Client: Which surface of the target does this nanobody cover?

Consultant: It covers parts of two helices and the loop between them, near the N-terminus of a putative transcriptional regulator from Bacteroidales. All structures and effects on binding here are a prediction model's plausible guesses, not measurements.

Client: Here is the target, possibly one domain of the full protein: MNRLREALKERGITQTELSTRLGKSFNMVNLYVANKHQPSIPTLFQIAEILDMDVRDLLVSNKQQNK

And the starting binder: QLQLQESGPGLVKPSETLSLTCTVSGGSLTDKDYLWSWIRQPPGKGLEWIGHINYNRRTLYNPSLKNRVTISVDTSKNQFSLKLSSVTAADTAVYYCARTDFDTELIDSRGQGTLVTVSS

Predicted structure:
């Protein structure tokens, strides 16, 4: 449960740009975005900095959405 | 069916601003699944990505164009636009607008292209 796909769209950042800035392959970033593989905690913080977002916003809430 | 059409002057003087508009029909600039892109092809060379804008008006530009690029949208007319400032002869190219799929990052539709010549 990550929200990377939505976060990238909101910020107008492509998977290719993220992969370049992280130093990871497009395939690895695509697996993160598809929720088939999860980034490590340090990688999530790197992504949050790249996207200028709170790292908590890259995760699906563990609380019920207010409906 | 989605249609993209470029419009604007075909001749621009050096140091001036190149300005093009893309009119989109059969699709919406507010669709979250797409990026609205400008690309160009200089004579005898390959395609060069200029930049894109998304539904949220976030832009990303080719860094090699040295911050000369501005892409904007007018959702009421379903149009997006390119401004390229301080042009030189190196900016002579066929310019295309395109729709890019966010997930694949491939162009799935492109306009016919318009030649812009930079000449004194």
């Amino acid at each position: 449960m990550n929200r990377l796909r939505e976060a990238l769209k909101e910020r107008g950042i492509t998977q290719t740009e993220l992969s370049t800035r992280l130093g990871k392959s497009f395939n690895m970033v695509n697996l993160y975005v598809a929720n088939k593989h999860q980034p490590s905690i340090p990688t999530l913080f790197q992504i949050a900095e790249i996207l200028d977002m709170d790292v908590r916003d890259l995760l699906v809430s563990n609380k019920q959405q207010n409906k | 069916q989605l249609q993209l059409q470029e419009s604007g002057p075909g001749l621009v003087k050096p140091s001036e601003t190149l300005s093009l508009t893309c009119t989109v029909s059969g699709g919406s600039l507010t669709d979250k699944d797409y990026l609205w892109s400008w690309i160009r092809q200089p004579p005898g060379k390959g395609l060069e990505w200029i930049g894109h804008i998304n539904y949220n008006r976030r832009t990303l530009y080719n860094p090699s164009l040295k911050n000369r690029v501005t892409i904007s949208v007018d959702t009421s007319k379903n149009q997006f636009s390119l401004k390229l400032s301080s042009v030189t002869a190196a900016d002579t190219a066929v310019y295309y607008c395109a729709r890019t799929d966010f997930d694949t990052e491939l162009i799935d539709s492109r306009g016919q292209g318009t030649l812009v010549t930079v000449s004194s």

Numbering runs sequentially along each chain, with no antibody scheme. Every replacement is in the binder, and each mutant is compared with the parent sequence, the best design so far.

Take N to F at position 54, F to L at position 102 and D to S at position 103. On the target, N54 hydrogen-bonds to K9's backbone, F102 rests against L8 and K9, and D103 makes a salt bridge with R5 and a backbone hydrogen bond to Q15. Hypothetically, would these make binding worse or better?

Consultant: Worse, as predicted. The mutant has no reliable placement on the target, and the loss can't be assigned to any one replacement.

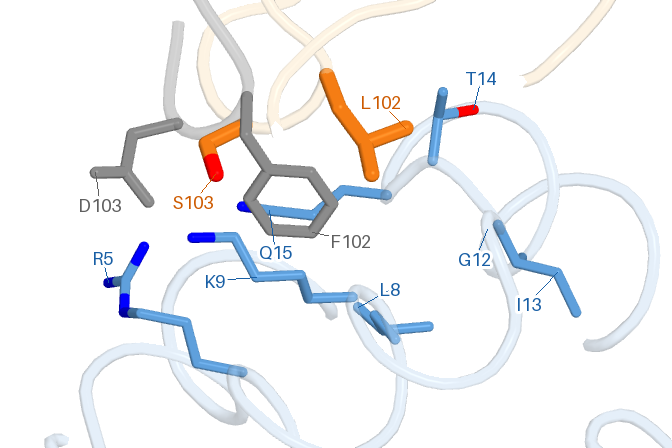
F to L at position 102 and D to S at position 103, old side chains gray and new orange, with target residues including R5, L8, K9 and Q15 in blue. Here and below, any dashes link polar atoms that lie close in one sampled model; a bond that most other predictions lack is treated as absent in the text.

Client: So if I introduce only F to D at position 102, removing that CDR3 ring from target L8 and K9, does binding go down?

Consultant: Yes, predicted binding drops sharply. No convincing complex forms, probably because a charged carboxylate suits neither leucine nor the hydrocarbon stem of lysine.

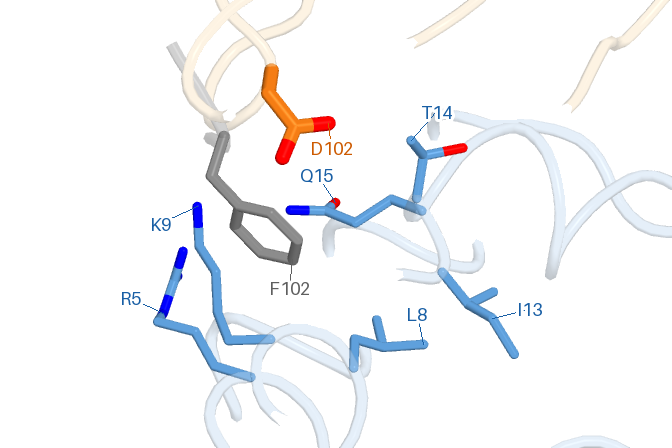
F to D at position 102, near target L8 and K9.

Client: Binder E105 hydrogen-bonds to the target's backbone at Q15 and T16 and to the T16 side chain, and lies against Q15 and F26. Classify E to W at position 105 as affinity-enhancing, affinity-reducing or neutral.

Consultant: Strongly affinity-reducing in the model, with no dependable docking. A carboxylate can accept hydrogen bonds from backbone amides exposed at the start of a helix, a role that bulky tryptophan presumably cannot fill.

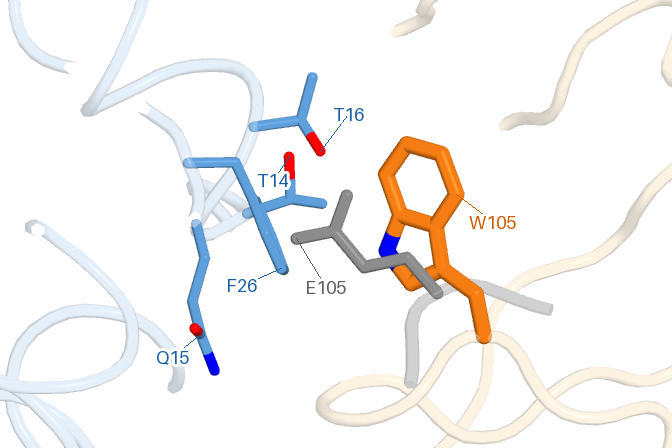
E to W at position 105, near target Q15, T16 and F26.

Client: In CDR2, L60 leans on target E17. Could you estimate whether L to W at position 60 strengthens, weakens or preserves binding?

Consultant: Preserves it, by this estimate, so the parent sequence stays. Tryptophan touches target E17 and T20, and the binder shifts. Among other changes, its R58 gains a salt bridge with E17 while its N54 and Y55 let go of K9. Gains and losses may cancel.

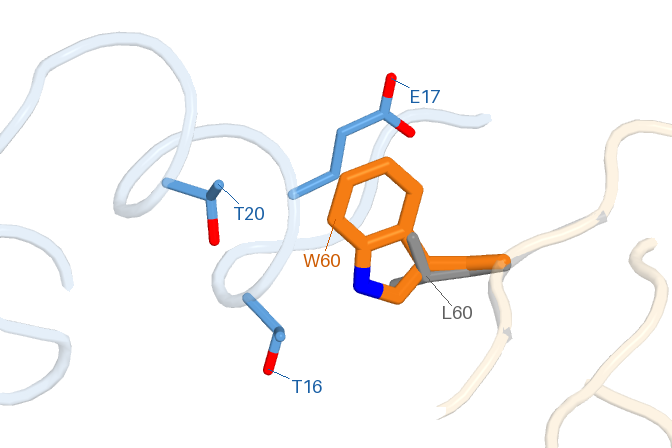
L to W at position 60, near target E17 and T20, with the old binder overlaid on the new pose.

Client: What's the likely effect of N to H at position 54, where asparagine bonds to target K9's backbone?

Consultant: Likely no real change in computed binding, and it isn't kept. Histidine sits against target G12 instead, while binder R58 loosens its hold on R11 and reaches I13 and E17. The original hydrogen bond seems replaceable.

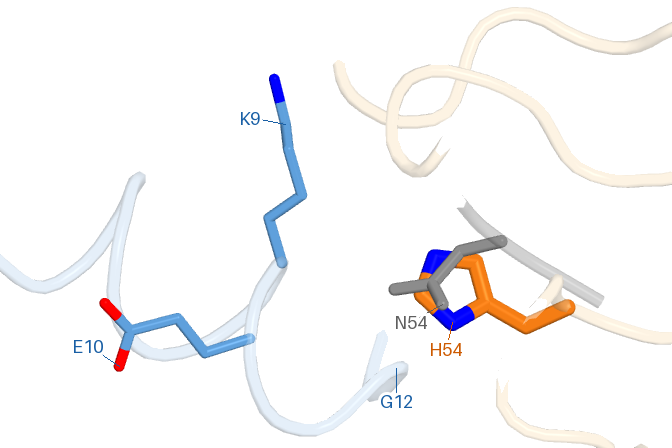
N to H at position 54, near target K9, E10 and G12.

Client: Hypothetically, would E to H at position 105, replacing the glutamate bonded to target Q15 and T16, make binding worse or better?

Consultant: Far worse, by prediction, with no settled binding mode. Histidine can form hydrogen bonds, but apparently lacks the charge or geometry this site favors.

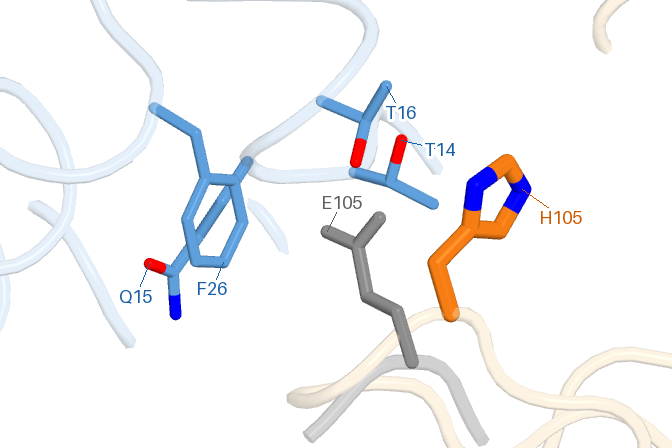
E to H at position 105, near target Q15, T16 and F26.

Client: Binder R58 touches target R11 and G12, bonding to R11's backbone despite their like charges. N54 bonds to target K9, and E105 to Q15 and T16. So if I introduce N to D at position 54, R to L at position 58 and E to T at position 105, does binding go down?

Consultant: Yes, it is expected to fall steeply, and the binder's placement becomes uncertain. Threonine may be too short to stand in for glutamate, though the other replacements could contribute.

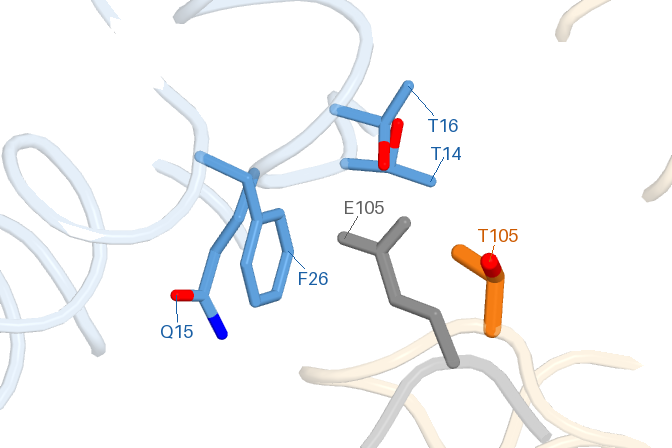
E to T at position 105, near target Q15 and T16, with the mutant overlaid on the earlier pose.

Client: In CDR1, D33 forms a salt bridge with target K9, while binder N54 and E105 hold the target's backbone. How would you classify D to E at position 33, N to E at position 54 and E to H at position 105 together?

Consultant: As strongly affinity-reducing in the prediction, with no trustworthy interface. Histidine at 105 is damaging alone, so this says little about the other two.

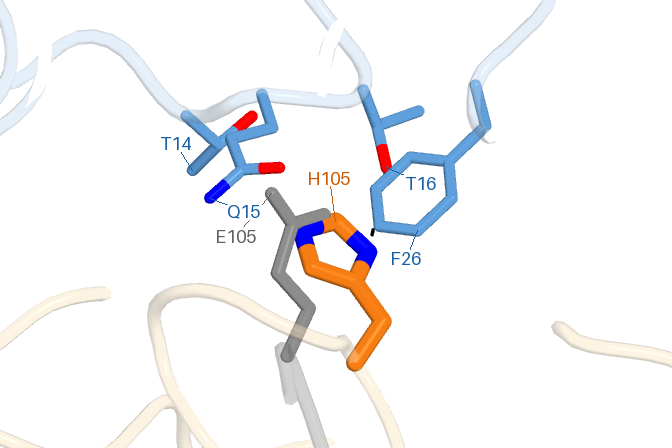
E to H at position 105, near target T14, Q15, T16 and F26.

Client: On the target, binder Y55 touches K9, R58 touches R11 and G12, and F102 touches L8 and K9. What's your best estimate for Y to H at position 55, R to L at position 58 and F to V at position 102?

Consultant: They weaken binding greatly, by this estimate. No clear arrangement emerges. Shrinking these side chains together may remove too much packing, but their effects can't be separated.

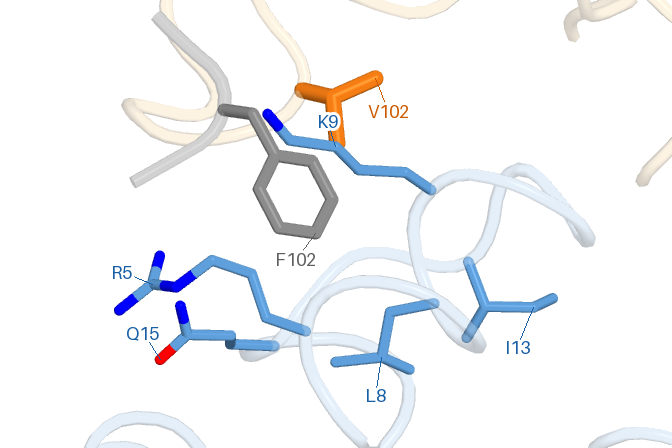
F to V at position 102, near target L8 and K9.

Client: Binder K32 only grazes target K9, D33 pairs with that lysine, and R58 lies along target R11 and G12. What's the likely effect of K to F at position 32, D to S at position 33 and R to M at position 58?

Consultant: Likely a large loss in modelled binding, leaving no credible complex. Losing the salt bridge is one plausible cause, though it isn't isolated here.

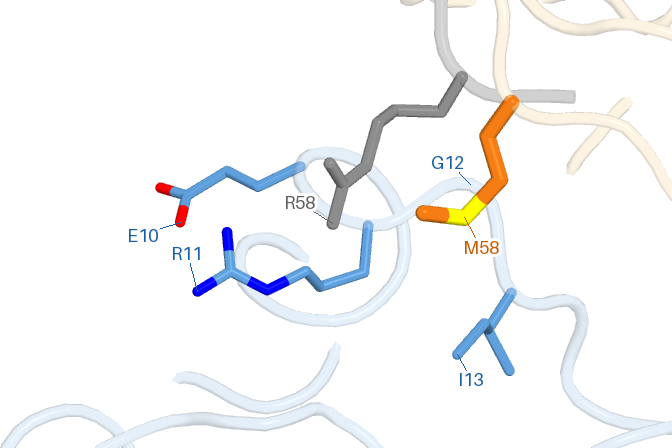
R to M at position 58, near target R11 and G12.

Client: Hypothetically, would E to K at position 105, reversing the charge that meets target Q15 and T16, make binding worse or better?

Consultant: Far worse, the model suggests, and the binder finds no definite seat. Lysine's ammonium group cannot accept hydrogen bonds, and probably opposes the partial positive charge at the helix's start.

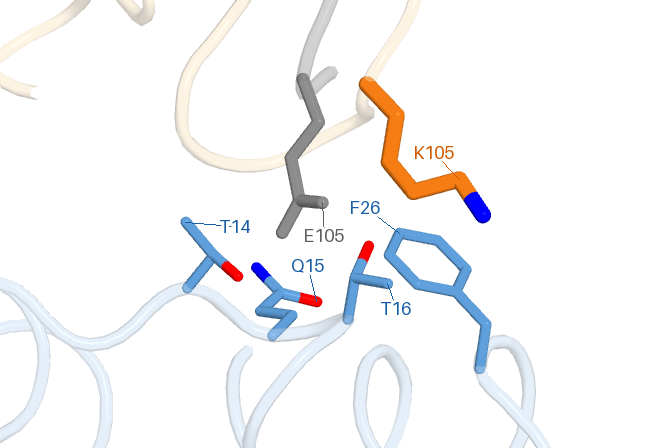
E to K at position 105, near target Q15, T16 and F26.

Client: So if I introduce K to Q at position 32, where lysine just brushes target K9, does binding go down?

Consultant: No, predicted binding goes up, and this becomes the parent sequence. Q32 hydrogen-bonds to K9 through its own backbone, although binder R58 loses its bond to R11's backbone. Removing a positive charge may let CDR1 approach the target's lysine more easily.

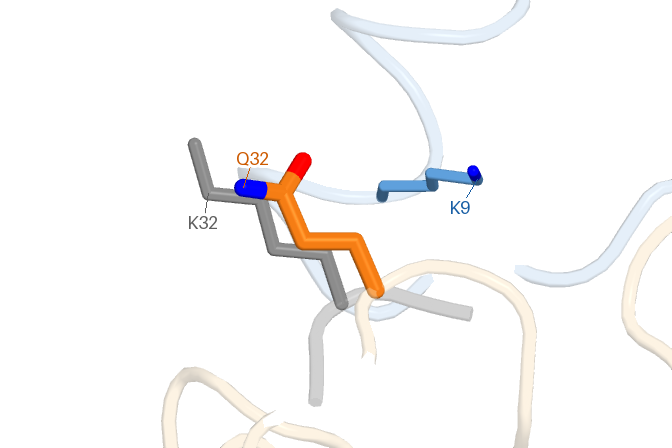
K to Q at position 32, near target K9.

Client: Binder D103 now has its salt bridge with target R5 and backbone hydrogen bonds to Q15 and N30. Classify D to R at position 103.

Consultant: Affinity-enhancing, as computed, so it joins Q32 in the parent sequence. Arginine lies against R5, giving up those polar bonds and bringing like charges together. Arginines can stack, but the contacts don't really explain the gain.

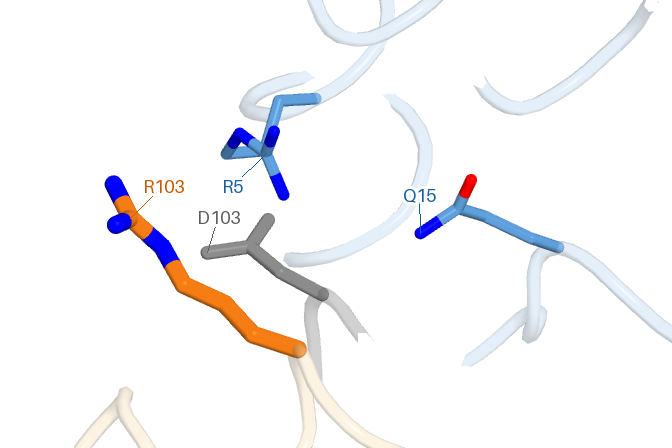
D to R at position 103, near target R5 and Q15.

Client: Binder F102 touches target L8 and K9, R103 touches R5, and L106 has no lasting contact. Could you estimate the effect of F to I at position 102, R to D at position 103 and L to R at position 106?

Consultant: Together they strengthen binding, by this estimate, and all are carried forward. I102 sits against target K9 and G12, the restored D103 forms salt bridges with R5 and K9, and R106 has no consistent partner. Binder L35 now meets target G12, N54 bonds to E10's backbone, and Y55 moves from K9 to E10. The fit around the target's loop may improve, but no single replacement earns the credit.

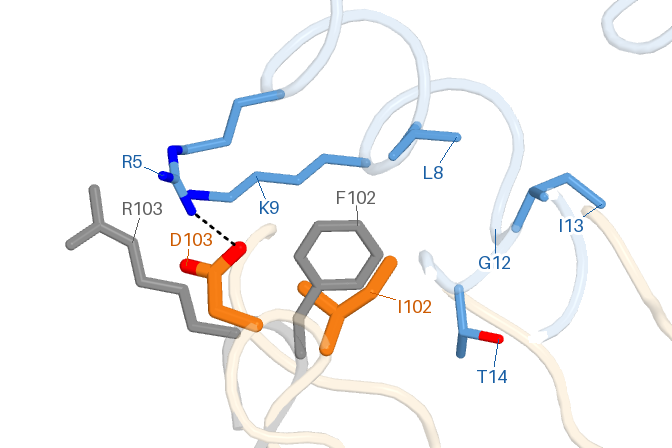
F to I at position 102 and R to D at position 103, near target R5, K9 and G12.

Client: Binder N56 hydrogen-bonds to target E10's backbone. What's the likely effect of N to L at position 56?

Consultant: Likely no real change in predicted binding, so asparagine stays. Leucine rests against E10, perhaps offsetting the lost bond.

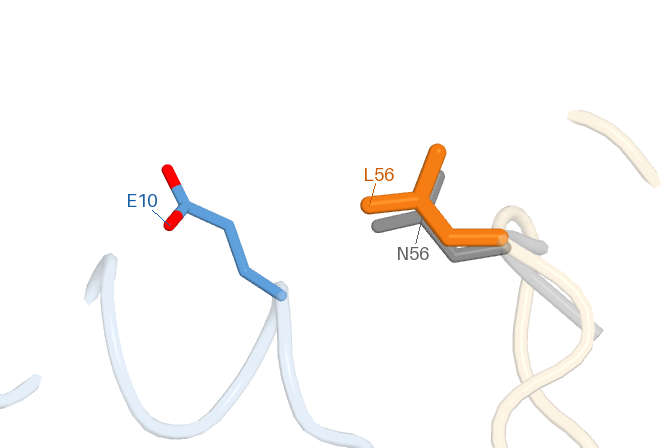
N to L at position 56, near target E10.

Client: Hypothetically, would L to Q at position 35, where leucine covers target G12, make binding worse or better?

Consultant: Much worse in the model, with no well-defined complex. Glycine allows a close approach, and burying a polar amide there may cost hydration without supplying a bonding partner.

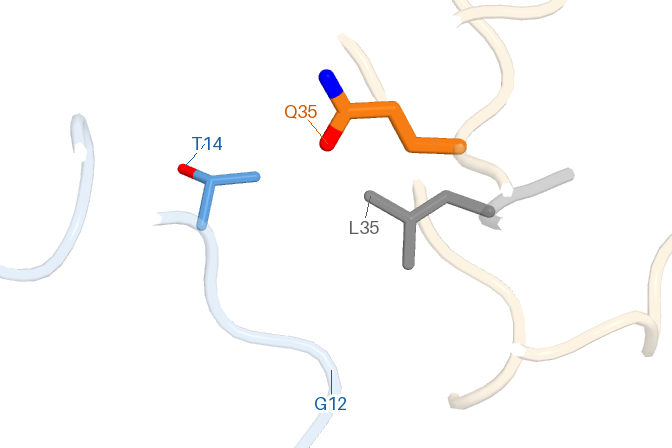
L to Q at position 35, near target G12 and T14.

Client: On the target, binder D33 pairs with K9, R58 touches R11, and D103 pairs with R5 and K9. So if I introduce D to Y at position 33, R to S at position 58 and D to W at position 103, does binding go down?

Consultant: Yes, a large drop is predicted, and the docking is unresolved. Exchanging both acids for bulky rings plausibly leaves R5 and K9 without countercharges, though serine may matter too.

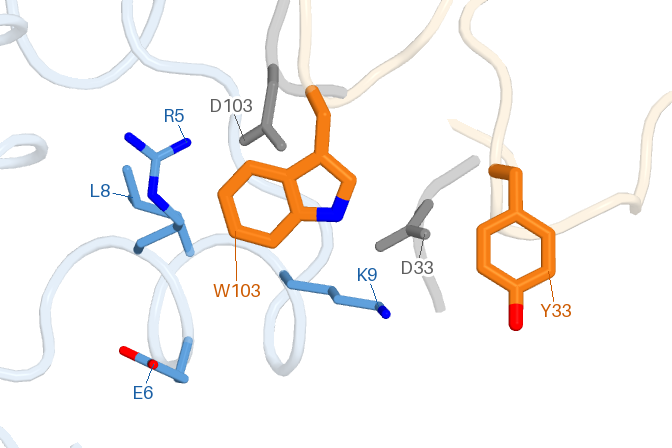
D to W at position 103 and D to Y at position 33, near target R5, E6, L8 and K9.

Client: Which design comes out best overall?

Consultant: The one carrying K to Q at position 32, F to I at position 102 and L to R at position 106, with aspartate back at 103. It is predicted to bind far better than the start, through a confidently modelled interface: QLQLQESGPGLVKPSETLSLTCTVSGGSLTDQDYLWSWIRQPPGKGLEWIGHINYNRRTLYNPSLKNRVTISVDTSKNQFSLKLSSVTAADTAVYYCARTDIDTERIDSRGQGTLVTVSS

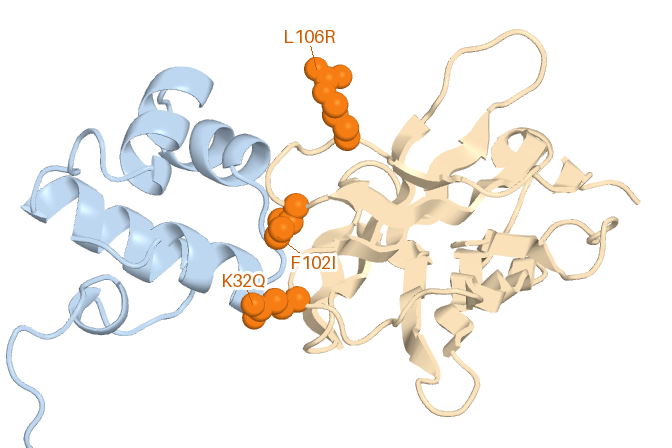
The final complex, with the target pale blue, the binder pale orange and side chains that differ from the start as orange spheres.

Client: What does this target want from a binder?

Consultant: The predictions favor glutamate at binder position 105, bonding to target Q15 and T16, and hydrophobic side chains at 35 and 102, here leucine and isoleucine, around target G12 and K9. They prefer glutamine to lysine at 32. Binder D33 and D103 complement target K9 and R5, although 33 is never changed alone, and arginine outperforms aspartate at 103 in one background. CDR2 follows the target's backbone and is more forgiving, accepting H54, L56 or W60 without gain. Above all, the predictions argue against tryptophan, histidine or lysine at 105, aspartate at 102 and glutamine at 35.